User: What chemical problem does this site on a bacterial polymerase nucleotidyl transferase domain-containing protein pose?

Target: MKITKDKNLKIFIDQLRKHFGRNLKKIILFGSRARGDYTDDSDYDFILIFDEVTPQIKNKLDGLCLEMLLEHEMVISDFALTEEDLERKRYEPFIMNAKREGVLL

Starting minibinder: MLEEKRAFAIALIRLYSQLKKERRSSPNNPEKRAALSFLISILLPEILENAAIIREAERAEAQ

Predicted starting complex, target first:
Amino acid sequence: MKITKDKNLKIFIDQLRKHFGRNLKKIILFGSRARGDYTDDSDYDFILIFDEVTPQIKNKLDGLCLEMLLEHEMVISDFALTEEDLERKRYEPFIMNAKREGVLL
Amino acid sequence: MLEEKRAFAIALIRLYSQLKKERRSSPNNPEKRAALSFLISILLPEILENAAIIREAERAEAQ
């Protein structure tokens, strides 16, 4: 099934863009949902690239992730980074795995 | 309070995300990966159970 037909994924992406606007530069889905080897119970793994990552942005993101769990039973594991963070961490196994399998949304 | 339950839910979700990140960052340490997998496996049911409690409390408030 194409990623774009996942209803909960669409809802989360729309909410991310609504809440963060141009500060959110990239939405990268990775893990089993990106690879296509997920089950219905699999969580979603994201790297989210922002201009800045402030406590206010983290709090807003936490609230959104909780809303997705409560309203849609969508379990989200997310990591907020800047482009500088992504470059600095480019050889960390976590980042290398996400780049290899990730889907830019 | 419902506010406190929601704050706890956020804390559990953040811990879950960090445990998954740490496991993904430890490809060459099988003992650490096993310990993280165990913690993840017991944390996720707690997250789901806590979410169910919050949903029920919010439904009761909406009546």

Model: It mixes exposed leucines and phenylalanines with acidic residues, so a binder must cover greasy surface while accommodating negative charge. All structures and binding outcomes here are computed, not measured.

User: How is binding affected by A51D in the binder's second helix?

Model: Very negatively, by prediction. A51 rests against target L69, whereas D51 meets target L70 in a different pose. A carboxylate probably suits this leucine patch poorly, so the starting design stays.

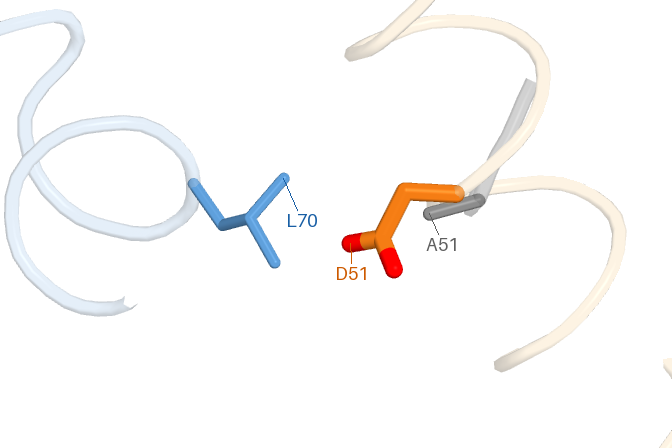
A51D near target L70, with the old binder laid onto the new pose; old side chains are gray, new ones orange and target residues blue. The close-ups each come from a single predicted structure, whose polar contacts are dashed; the text goes by what most predictions agree on, which may be fewer bonds.

User: Should R14K with K20T, in the first helix, keep, gain or lose binding?

Model: It is predicted to lose binding, so neither is kept. K14 preserves the salt bridge to target D62. T20 trades salt bridges with target D43 and D45 for a hydrogen bond to S77. That seems the likelier cost, though the pairing leaves it uncertain.

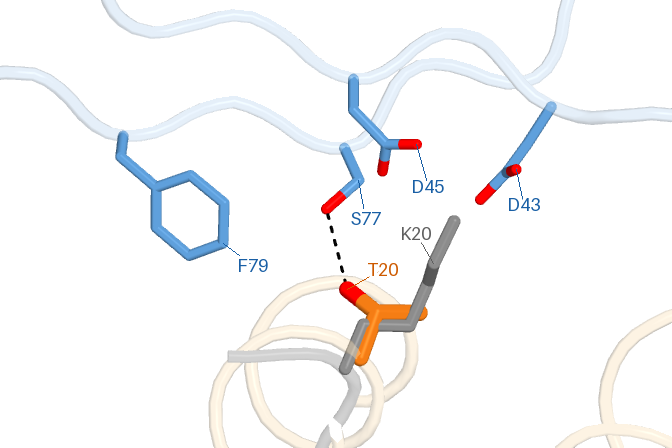
K20T with target D43, D45, S77 and F79.

User: Does A51G with I54K improve binding?

Model: No, predicted binding is far worse, with no reliable pose. A51 and I54 normally cover target L69 and L70. Glycine removes a methyl group and can loosen a helix, while lysine brings charge to a greasy patch. Either could be responsible.

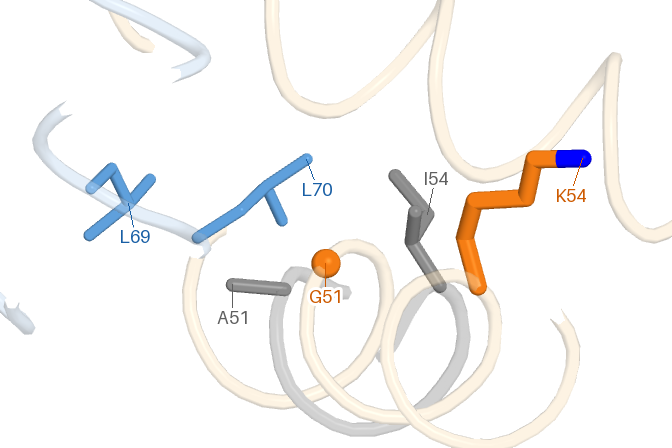
A51G and I54K, laid onto the earlier design's pose, with target L69 and L70.

User: Can I10H with S17T out-bind the best design so far?

Model: No, it is predicted to fall far short. In the first helix, H10 retains target L66 but loses D62, and T17 retains F79 but loses S77. Binder K21 also leaves target F94. A polar ring and an added branch may both fit poorly, but their effects cannot be separated.

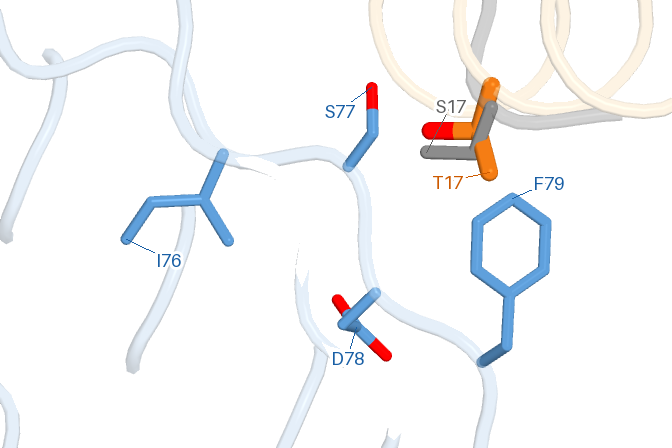
S17T with target I76, S77, D78 and F79.

User: What affinity change is expected from K20R with A51F?

Model: A large predicted decrease. In a different pose, R20 pairs with target D62 and D78 instead of D43 and D45, and F51 meets L70 instead of L69. The bulky ring may force the move, although arginine could contribute.

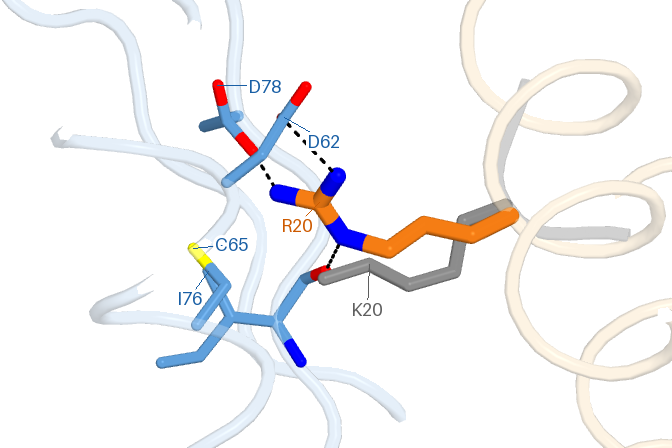
K20R with target D62, C65, I76 and D78, the old binder laid onto the new pose.

User: Could R24H with A51L boost binding?

Model: No, modelled binding drops sharply and the pose becomes uncertain. R24 in the first helix had lain against target F30 and F94 and paired with D45. Either substitution could matter, but every design replacing A51 has fared badly, suggesting a close fit there.

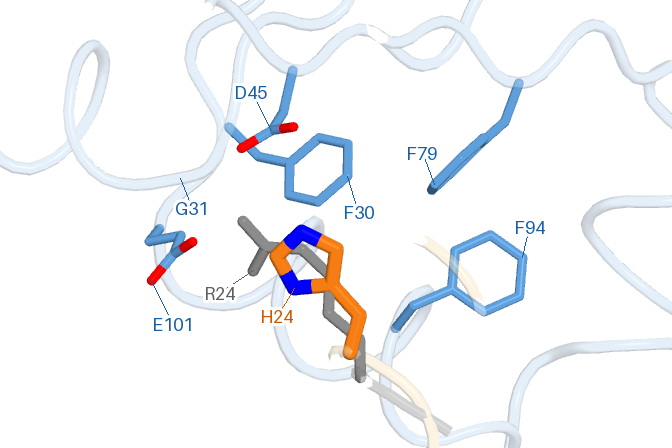
R24H with target F30, D45, F79 and F94.

User: What does Y16S do to binding?

Model: It lowers predicted binding. Y16 hydrogen-bonds to target D43 and lies against V75, while serine makes no lasting contact. Binder K20 also loses its salt bridge to target D45. Tyrosine's reach and ring both seem useful, and the starting design remains the best so far.

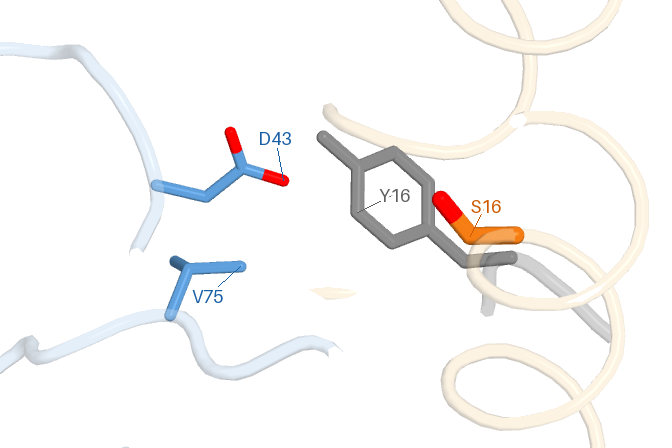
Y16S with target D43 and V75.

User: Is R24A alone expected to keep, gain or lose binding?

Model: It is expected to keep it, and is not carried forward. Alanine only grazes target P93, F94 and N97, giving up the D45 salt bridge and aromatic packing. Relief from repulsion by target R35 may compensate. This points toward A51L in the earlier pair, though histidine is untested alone.

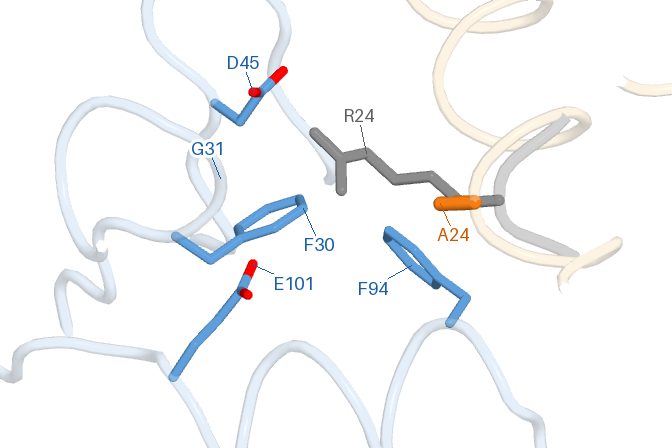
R24A with target F30, D45 and F94.

User: Does S25Q improve binding?

Model: Yes, by prediction. At the end of the first helix, serine only brushes target P93 and F94. Glutamine lies against F94 and hydrogen-bonds to its backbone and to E92, so the longer reach plausibly explains the gain. This becomes the best design so far.

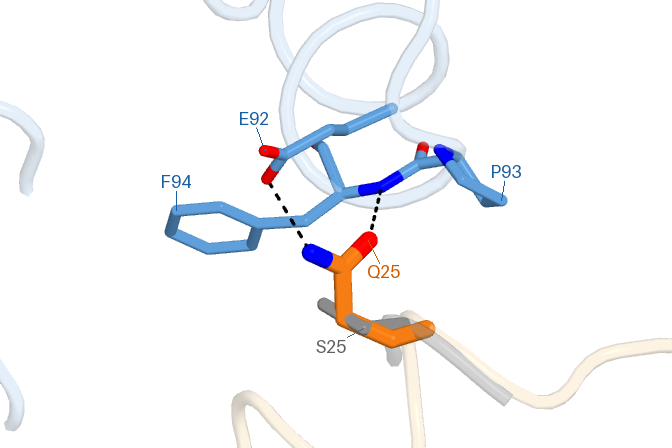
S25Q with target E92, P93 and F94.

User: Can adding R55I out-bind that design?

Model: No, predicted binding is far weaker. R55 in the second helix hydrogen-bonds to the backbone of target L69 and L70, which isoleucine's side chain cannot do. I55 instead touches L66, E67 and L70, the pose shifts, and binder R6 loses its salt bridge to target E67. Those backbone bonds probably hold the helix in register.

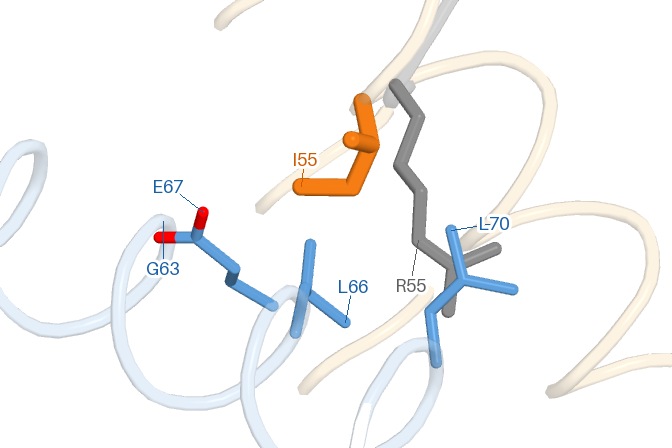
R55I with target L66, E67 and L70, the old binder laid onto the new pose.

User: What affinity change is expected from I13L with R14L?

Model: A predicted increase, and both join Q25 in the best design so far. In the first helix, L13 keeps target L69 but leaves L66, and L14 touches D62 without the former salt bridge. Binder I47 gains contact with target L69. Better nonpolar packing may outweigh the lost charge pair, but neither substitution can be credited alone.

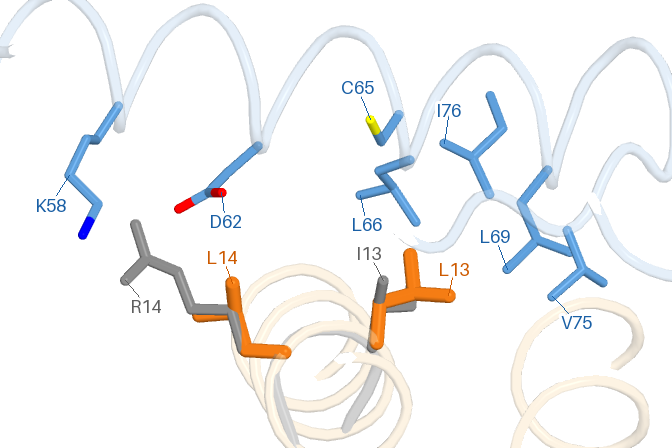
I13L and R14L with target D62, L66 and L69.

User: Could K21L boost binding?

Model: No, predicted binding stays level, so K21 remains. Both side chains lie against target F79 and F94, suggesting that a hydrocarbon stretch is what counts. Removing the charge near target K89 brings no evident benefit.

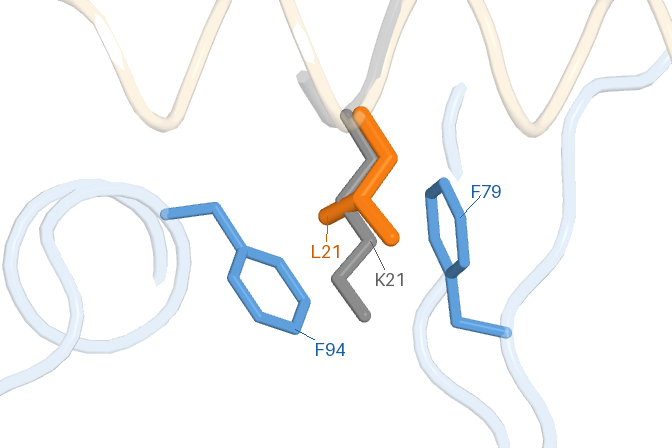
K21L with target F79 and F94.

User: How do K5A and E31K together affect binding?

Model: Hardly at all in the prediction, and neither is kept. These positions, one in each helix, make no sustained target contact before or after.

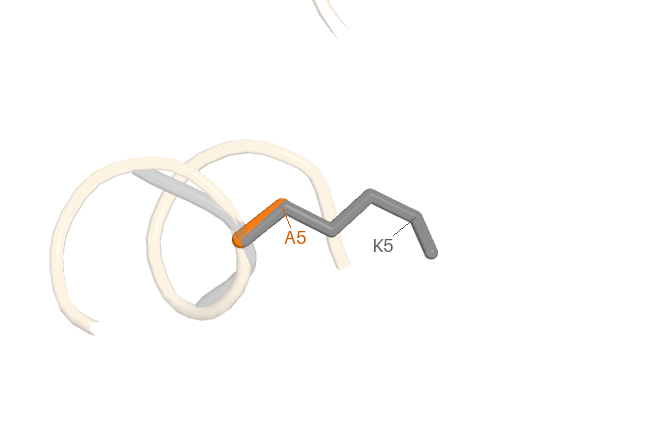
K5A, with no target residue close enough to draw.

User: Would Q18F keep, gain or lose binding?

Model: It is predicted to keep it, and is not adopted. Q18 in the first helix only skims target F79, and phenylalanine finds no stable partner. Binder S17 loses its hydrogen bond to target S77 without apparent cost.

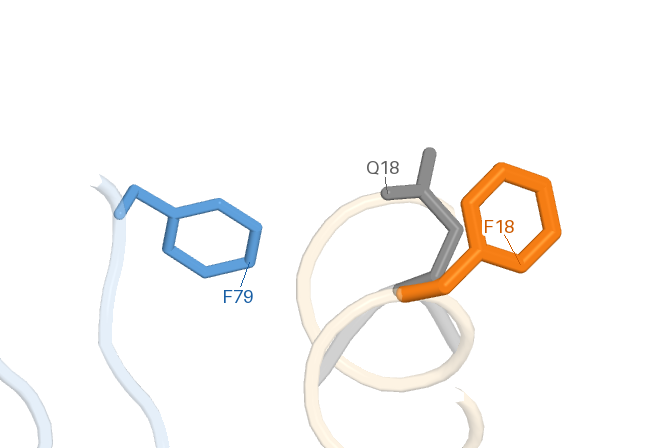
Q18F with target F79.

User: Does I10N improve binding?

Model: No, it worsens predicted binding. Isoleucine sits against target D62 and L66, which asparagine scarcely reaches. The lost nonpolar contact probably matters, even though binder L13 regains target L66.

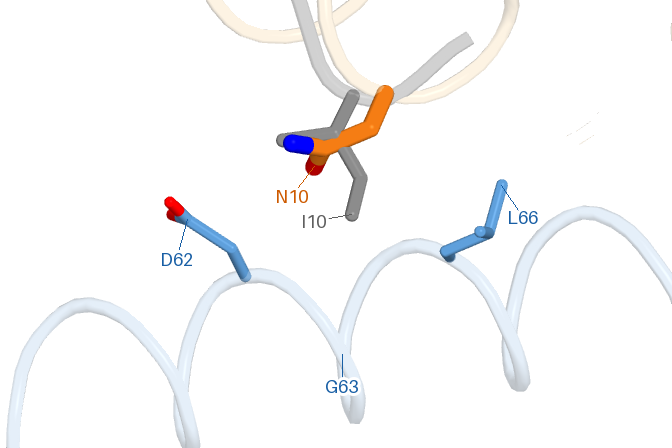
I10N with target D62, G63 and L66.

User: Can I10R with K21R out-bind the best design so far?

Model: No, it is predicted to fall short. R10 retains target D62 and L66 and adds hydrogen bonds to N59, while R21 retains F79 and F94. However, binder S17 loses its hydrogen bond to target S77 and its contact with F79, and binder K20 packs less against target D43. Arginine at position 10 may disturb the helix's seating, though K21R could contribute.

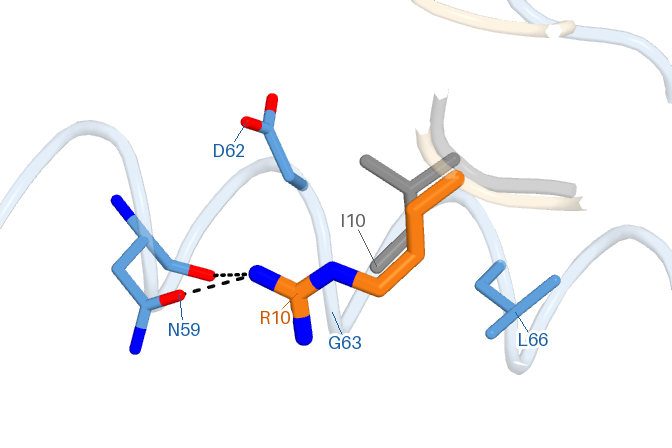
I10R with target N59, D62, G63 and L66.

User: Which design is best overall?

Model: The one carrying I13L, R14L and S25Q, with a confidently modelled interface and far better predicted binding than the start.

Final design: MLEEKRAFAIALLLLYSQLKKERRQSPNNPEKRAALSFLISILLPEILENAAIIREAERAEAQ

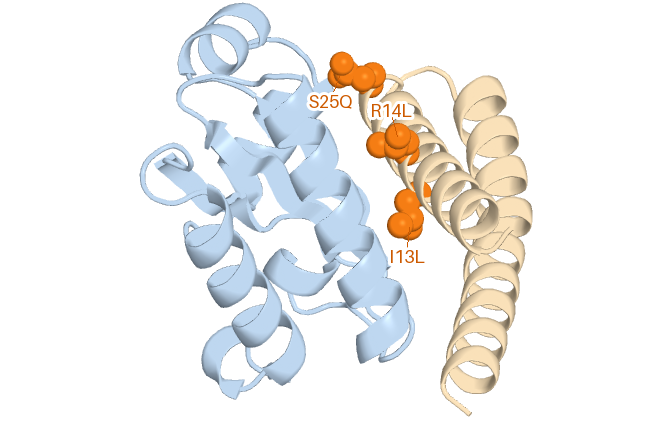
The final complex, with the target pale blue, the binder pale orange and side chains that differ from the start as orange spheres.

User: What does this target want from a binder?

Model: The predictions favor nonpolar cover for the target's L66, L69 and L70, supplied by binder I10, L13, I47, a small A51 and I54, with R55 bonding to the neighboring target backbone. L13 and L14 are favored as a pair.

Along the first helix, they favor Y16 reaching target D43 and V75 and Q25 reaching E92 and F94. K20 against target D43 and D45 and a small S17 by S77 and F79 also look worth retaining, though both were changed only in pairs. Position 21 accepts lysine or leucine, position 24 tolerates alanine, and positions 5, 18 and 31 appear permissive.

The predictions argue against polar or charged replacements for I10, shortening Y16, removing R55's hydrogen bonds, and putting charge at position 51, where bulk and glycine are also suspect.